Student: The target is Streptomyces Immunity protein 50, or possibly one domain of it: MQIKCETWVPSHETRMLDLADIPLVYRDAKESASPTFTWNDLGDEVLIVVVGDDYSTVTLMREDTFYNLAISDSVDMREIQVSGDIAMWPEGQVLPRELGLEVLLRVPDVESLVREYRWEEQ

The starting binder is a nanobody: QVQLVESGGGLVQAGDSLRLSCAASGRTFSIFAIAWFRQAPGKEREFVAAIRWKSEKTYYADSVRGRFTISKDNAKNTVNLRMNSLKSEDTAIYYCAAKLPLFYGEMYSEEAYNYWGQGTQVTVSS

The two are predicted to dock like this:
């Protein structure tokens, strides 16, 4: 099973990672390269993790709907870097950096993620 | 930093077919999905069809399901909307739009789409 790691700055680069390689690549990732980690991007369920220097986000697409992992109810908006662009993101859905890694390492067990975490429709 | 240009609009008779094209350029590798929306005079812009850029999974509004087909031409970086069995109700300006991943809004909502073309007129006469 492989995870796609993309960096977008200065140019778009793609790496396919086995599960065992993910912790090292994730730990070394820099926000300046705008890294994303994607599981199952051609499928009907897609998990996307955006990694910043001190944050992460987790998005699950299933049944044509996008859901963000939420750790609080705060709706204050914060700027984050997504695929080389700036996106506005609710603060309650901006996660500790290590939470993104924990979630990413649980694929393909999406049902446990749905059960154990709070998800807000995007 | 994605540019979209629609083409293929025109005047046709009810029952005819027409093919619209959406040419994408710029940072097309960042596209998650391309959609067609349409706006008839005096109405709100409405979703017509979408295709995911990489997987090519397709989505259709109920009003066009079975009559319209969306597809992607990978060689030309274009998305096509083939419209069969056209009705006067299909008369509208058709817009191509690109959704980037992880921007707010669901696939069917125009607010989810980050980049828009200028639109192409489709007129279906009785």
């Amino acid at each position: 099973m492989q995870i796609k790691c993309e960096t977008w700055v200065p140019s778009h680069e793609t790496r396919m990672l086995d599960l065992a390689d993910i912790p090292l690549v994730y730990r070394d990732a820099k926000e300046s390269a705008s890294p994303t980690f994607t599981w199952n991007d051609l499928g009907d369920e897609v998990l996307i993790v955006v990694v910043g220097d001190d944050y992460s986000t987790v998005t699950l697409m299933r049944e044509d709907t996008f859901y963000n992992l939420a750790i609080s109810d705060s709706v204050d908006m914060r700027e984050i870097q997504v695929s080389g662009d700036i996106a506005m993101w609710p603060e309650g859905q901006v996660l500790p950096r290590e939470l993104g890694l924990e979630v990413l390492l649980r694929v393909p067990d999406v049902e446990s993620l749905v059960r154990e975490y709070r998800w807000e429709e995007q | 930093q994605v540019q979209l240009v629609e083409s293929g609009g025109g005047l046709v008779q009810a029952g005819d077919s027409l093919r619209l094209s959406c040419a994408a350029s710029g940072r097309t590798f960042s596209i998650f999905a391309i959609a067609w929306f349409r706006q008839a005079p005096g109405k709100e812009r409405e979703f017509v069809a979408a295709i995911r850029w990489k997987s090519e999974k397709t989505y259709y509004a109920d009003s066009v399901r079975g009559r319209f087909t969306i597809s992607k031409d990978n060689a030309k970086n274009t998305v096509n909307l083939r419209m069969n069995s056209l009705k006067s109700e299909d008369t509208a300006i058709y817009y191509c739009a690109a959704k980037l991943p992880l921007f707010y809004g669901e696939m069917y909502s125009e607010e989810a789409y980050n980049y828009w073309g200028q639109g192409t007129q489709v007129t279906v006469s009785s």

How does it sit, numbering each chain sequentially?

Tutor: Its CDR3 loop lies on the target's strands, with binder Leu102, Phe103 and Tyr104 against a largely hydrophobic surface that includes target Ile48, Val82, Ala87 and Trp89. CDR2 meets the acidic loops around target Asp41 and Asp64, while CDR1 reaches target Trp8 and Phe66. All structures and binding outcomes here are predicted by computer rather than measured.

Student: Does the binder gain or lose affinity with R27L and S30W?

Tutor: It is predicted to lose affinity. Arg27 hydrogen-bonds to the backbone of target Ser83, and Ser30 rests on target Trp8. Leucine cannot make that side-chain bond and tryptophan may crowd the site, but no reliable pose emerges to check either idea.

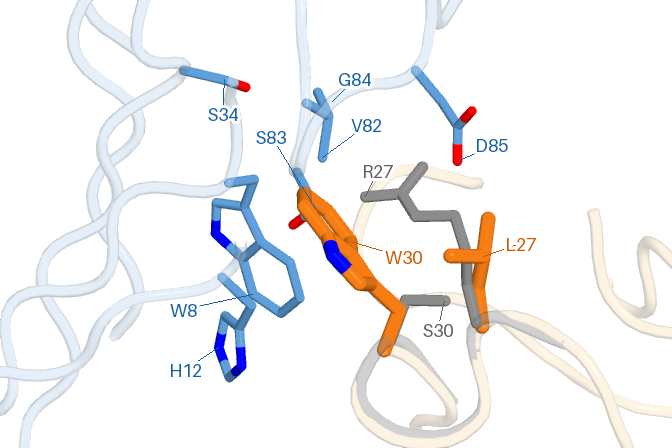
R27L and S30W, overlaid on the earlier pose near target Trp8 and Ser83, with old side chains gray, new ones orange and target residues blue. These views use one predicted model apiece and draw its polar contacts as dashes; the discussion ignores those that don't recur across predictions.

Student: Are I31L and L100S a good or bad idea?

Tutor: A good idea: predicted affinity rises, and both are kept. Ile31 has no stable contact, whereas Leu31 reaches target Val46 and Ile48, perhaps because it branches farther from the backbone. Ser100 gives up a faint touch on target Asp85. The whole binder also shifts, so the credit cannot be divided.

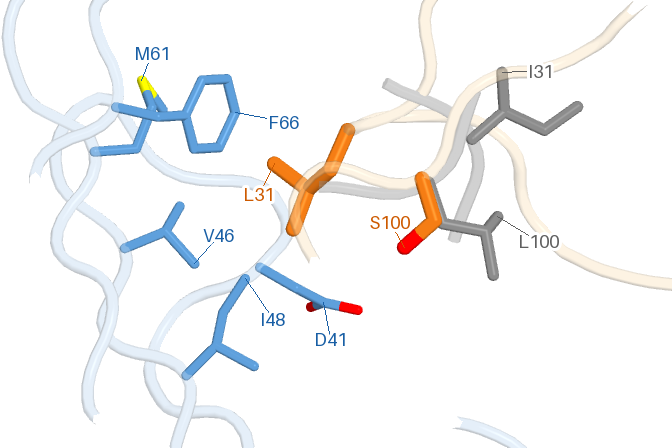
I31L and L100S, with the old binder overlaid on the new pose, near target Val46, Ile48 and Phe66.

Student: Good or bad for binding: P101R with E110A?

Tutor: Very bad, by prediction, with no dependable pose. Pro101 sits against target Phe66, and its backbone bonds to target Gln122, while Glu110 has no lasting contact. Arginine probably suits that hydrophobic spot poorly and loosens the loop.

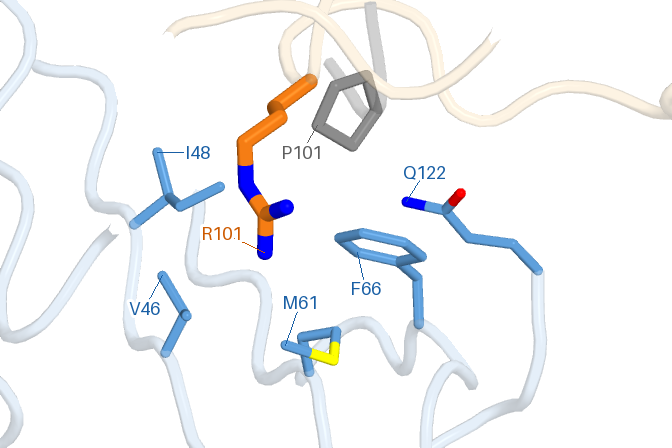
P101R, overlaid on the earlier pose, near target Phe66 and Gln122.

Student: Do E56G, E106R and M107P improve affinity?

Tutor: Yes, computed affinity improves, and all three carry forward. Glu106 has no stable partner, but Arg106 forms a salt bridge with target Glu121 and bonds to the backbone there and at target Gln122. Positive charge suits this acidic end of the chain. Positions 56 and 107 stay out of contact, though they could affect loop shape.

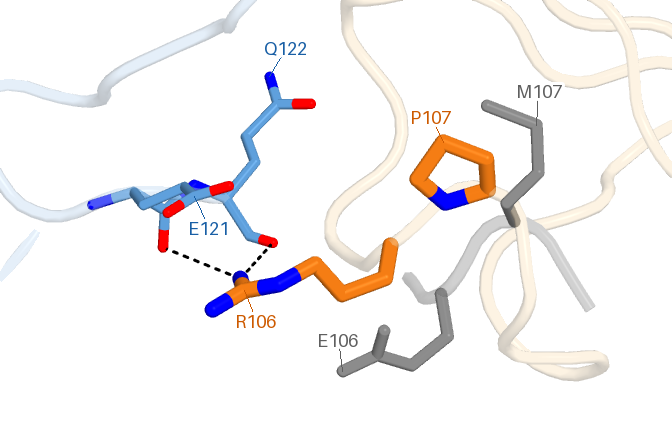
E106R and M107P near target Glu121 and Gln122.

Student: Against the best design so far, do L102I and G105N improve binding?

Tutor: No, predicted binding declines sharply, and the pose becomes uncertain. Leu102 nestles among target Ile48, Val50 and Val82, its backbone bonded to target Trp89. Gly105 only grazes target Gln122. Isoleucine's earlier branch may fit badly, or the loop may need glycine's flexibility.

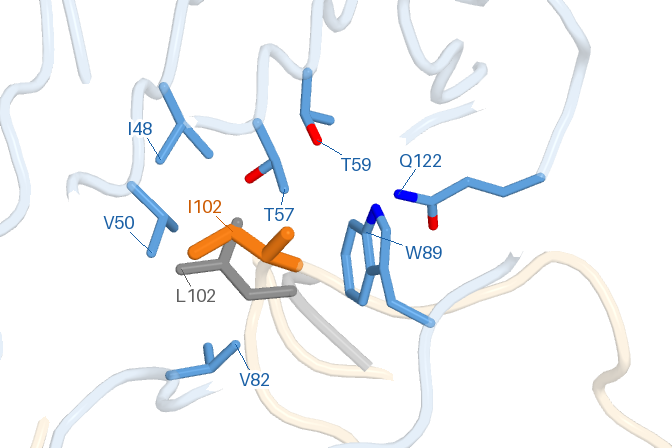
L102I among target Ile48, Val50, Val82 and Trp89.

Student: Is it a gain or a loss with R52S and Y104M?

Tutor: A predicted loss. Arg52 lies on target Phe66 and bonds to the backbone of target Asp64, and the short serine does neither. Met104 keeps tyrosine's partners, target Trp89, Pro90 and Gln122, though nearby Arg106 loses some of its hold.

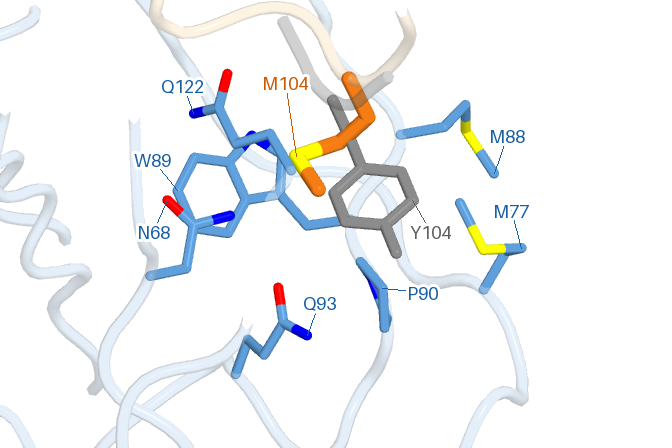
Y104M beside target Trp89, Pro90 and Gln122.

Student: What about S30L with S109N?

Tutor: A good idea: modelled affinity rises, making this the best design so far. Ser30 has no stable contact by now, Leu30 only brushes target Asp41 and Leu42, and position 109 stays clear. The contacts don't really explain the gain.

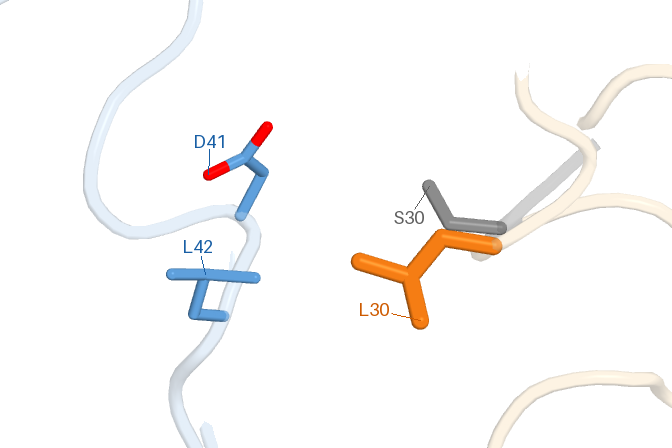
S30L near target Asp41 and Leu42.

Student: Are R27K and R52T good or bad?

Tutor: Bad, with a large predicted drop. Arg27 now lies on target Trp8, whereas lysine merely skims target His12. Thr52 bonds to target Asp64 but abandons target Phe66. Arginine's long, flat-tipped side chain may suit both aromatic partners better.

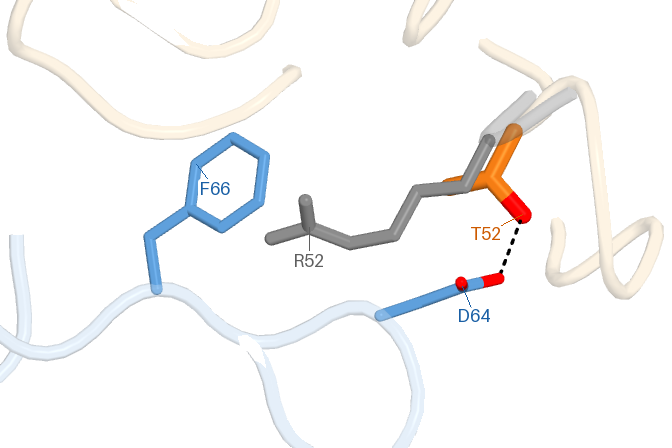
R52T near target Asp64 and Phe66.

Student: Does affinity improve with L30I and L102F?

Tutor: No, it is expected to drop. Ile30 makes the same light contacts as leucine. Phe102 reaches target Trp8, Thr36 and Ser83, but loses target Val50 and the backbone bond to target Trp89. The ring seems too large to settle where leucine does.

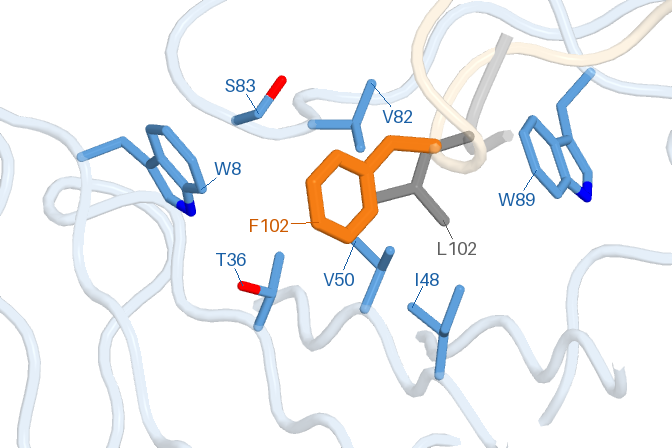
L102F among target Trp8, Ile48, Val50, Val82 and Trp89.

Student: Do L31I and P101F improve binding?

Tutor: No, modelled binding declines steeply and the binder shifts. Leu31 rests on target Val46 and Phe66, while isoleucine loses both. Phe101 keeps proline's contact with target Ile48, but neither target Phe66 nor the bond to target Gln122. Hydrophobicity alone appears insufficient here.

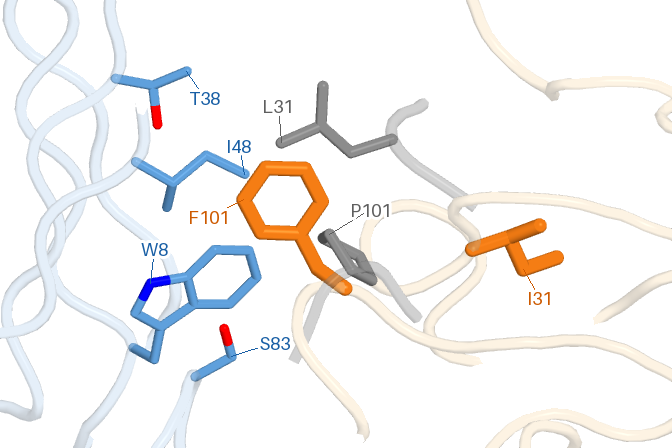
P101F and L31I, with the old binder overlaid on the new pose, near target Trp8 and Ile48.

Student: Do P101R, E111G and N114E gain or lose affinity?

Tutor: They lose a great deal in the prediction. In a shifted pose, Arg101 forms salt bridges with target Glu6 and Asp41, but approaches the positive target Lys4 and forfeits proline's contacts. Position 111 stays clear, and Glu114 loses a slight touch on target Asp85. New salt bridges apparently don't make up for the lost fit.

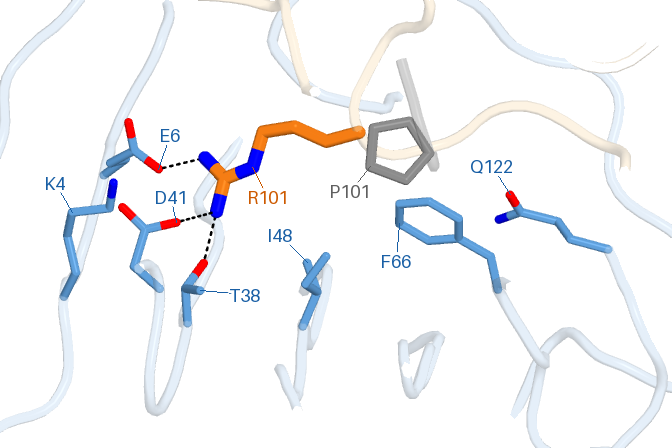
P101R near target Lys4, Glu6 and Asp41.

Student: Good idea or bad: L31T with N114E?

Tutor: A bad idea, as computed binding drops heavily. The smaller, polar Thr31 leaves target Val46 and Phe66, and Glu114 puts negative charge beside target Asp85. Either could hurt.

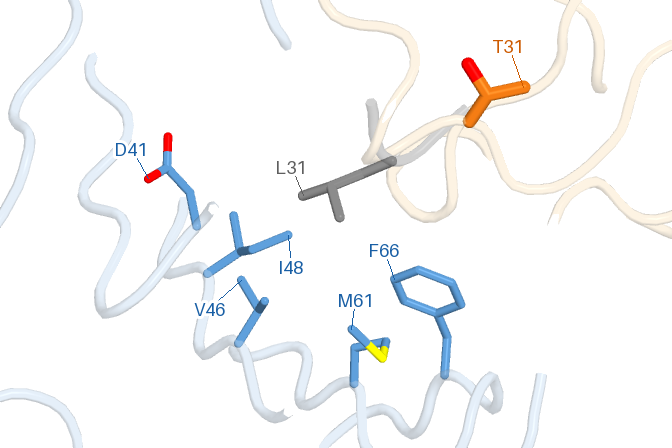
L31T near target Val46 and Phe66.

Student: And L31T with F103Y and Y104L, good or bad?

Tutor: Predicted to be very bad, without a trustworthy pose. These replacements disturb Leu31, Phe103 on target Val82, Asp85 and Ala87, and Tyr104 on target Trp89 and Pro90. An added hydroxyl or a lost ring may matter, but the effects can't be separated.

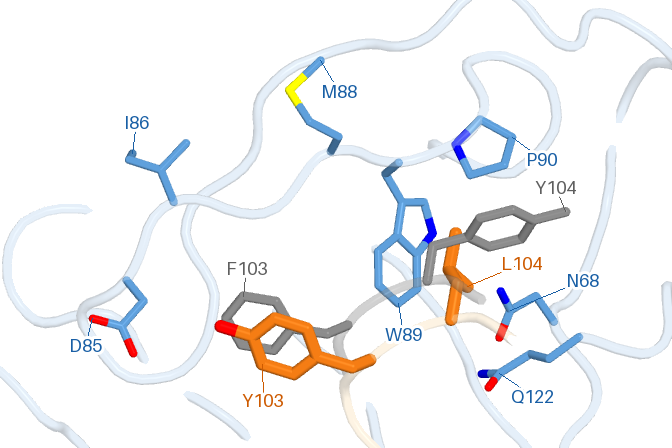
Y104L and F103Y near target Asp85, Trp89 and Pro90.

Student: Do K54F and K99H improve affinity?

Tutor: No, predicted affinity falls far, and no pose is convincing. Lys54 bonds to the backbone of target Asp41, Leu42 and Gly43, which phenylalanine's side chain cannot do. Histidine may also be too short to keep Lys99's bond to target Gln122.

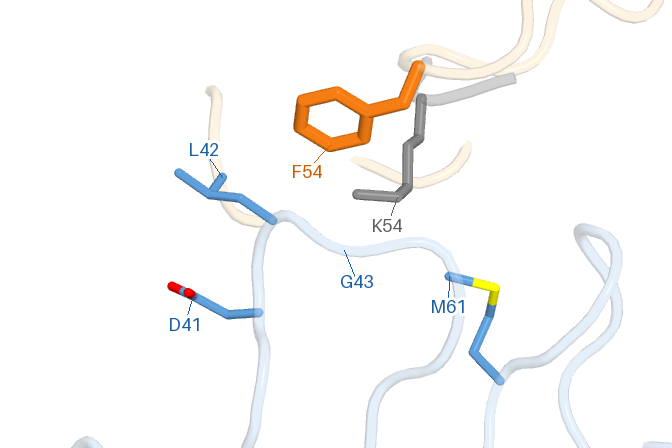
K54F near target Asp41, Leu42, Gly43 and Met61.

Student: Is binding better with L30V and L31M?

Tutor: No, it declines in the model. Val30 loses leucine's faint contacts, while Met31 keeps target Val46 and Phe66 and adds target Ile48. Methionine's flexibility may carry a cost, or the lost bond from Lys54 to target Leu42 may matter.

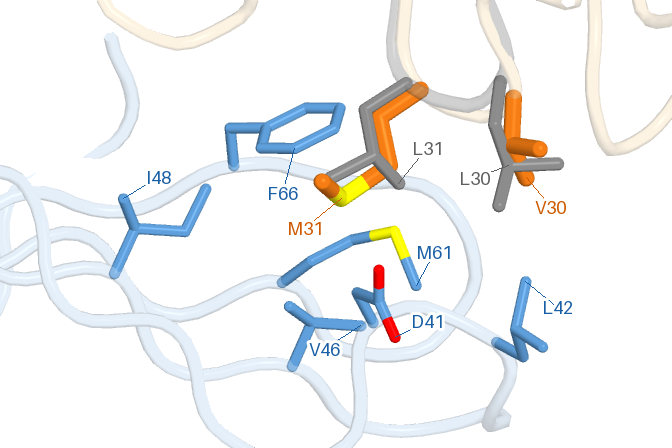
L31M and L30V near target Leu42, Val46, Ile48 and Phe66.

Student: Gain or loss for R52K, Y104M and R106L?

Tutor: A computed loss. Lys52 trades target Phe66 for a salt bridge with target Asp64, and Met104 again keeps tyrosine's partners. Leu106, being uncharged, gives up the salt bridge with target Glu121, a plausible contributor.

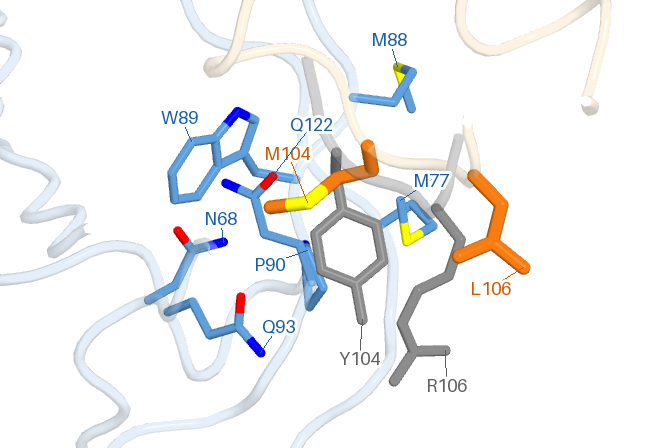
Y104M and R106L near target Trp89, Pro90 and Gln122.

Student: Are F103V and R106T a good or bad idea?

Tutor: A bad idea: predicted binding drops. Val103 only skims the surface around target Ala87 that phenylalanine covers, and Thr106 loses target Glu121. Both seem too short for these sites.

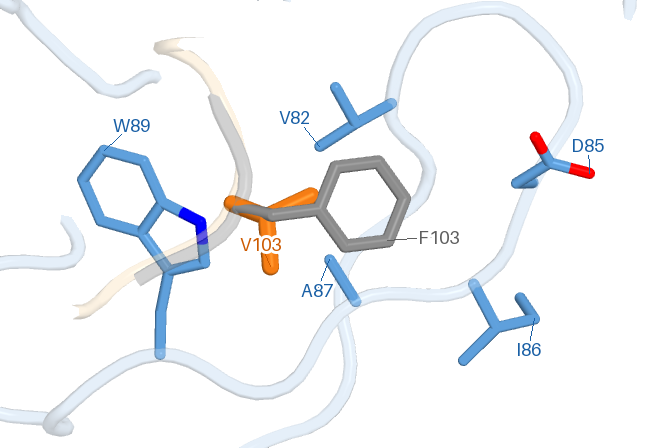
F103V near target Val82, Asp85 and Ala87.

Student: Which design is best overall?

Tutor: The one carrying S30L, I31L, E56G, L100S, E106R, M107P and S109N. It has a confidently modelled interface and is predicted to bind far better than the start: QVQLVESGGGLVQAGDSLRLSCAASGRTFLLFAIAWFRQAPGKEREFVAAIRWKSGKTYYADSVRGRFTISKDNAKNTVNLRMNSLKSEDTAIYYCAAKSPLFYGRPYNEEAYNYWGQGTQVTVSS

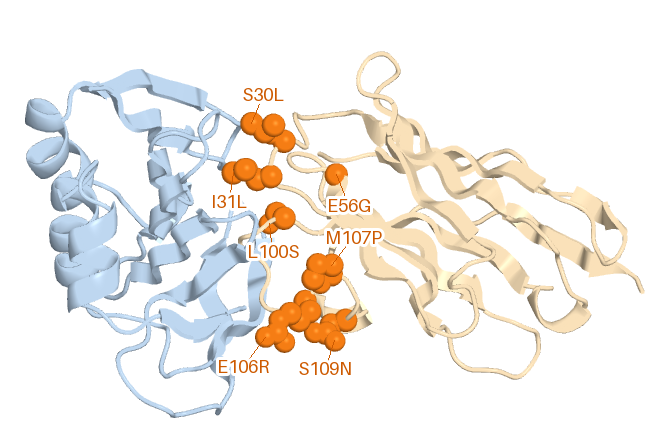
The final complex, with the target pale blue, the binder pale orange and side chains that differ from the start as orange spheres.

Student: So what does this target want from a binder?

Tutor: The predictions favor a closely fitted hydrophobic core. Binder Pro101 and Leu102 cover the area around target Ile48 and make backbone bonds, aromatic Phe103 and Tyr104 extend across target Ala87 and Trp89, and Leu31 reaches target Val46 and Phe66.

Around that core, they favor long, positive side chains: Arg106 for target Glu121, Lys54 for the backbone of the target's Asp41 loop, Lys99 for target Gln122, and Arg27 and Arg52 against aromatic rings.

They disfavor bulk at binder positions 101 and 102, early branching at 31, short side chains at 52, 103 and 106, and probably negative charge near target Asp85. Since the replacements always come in groups, each single-position preference remains an inference.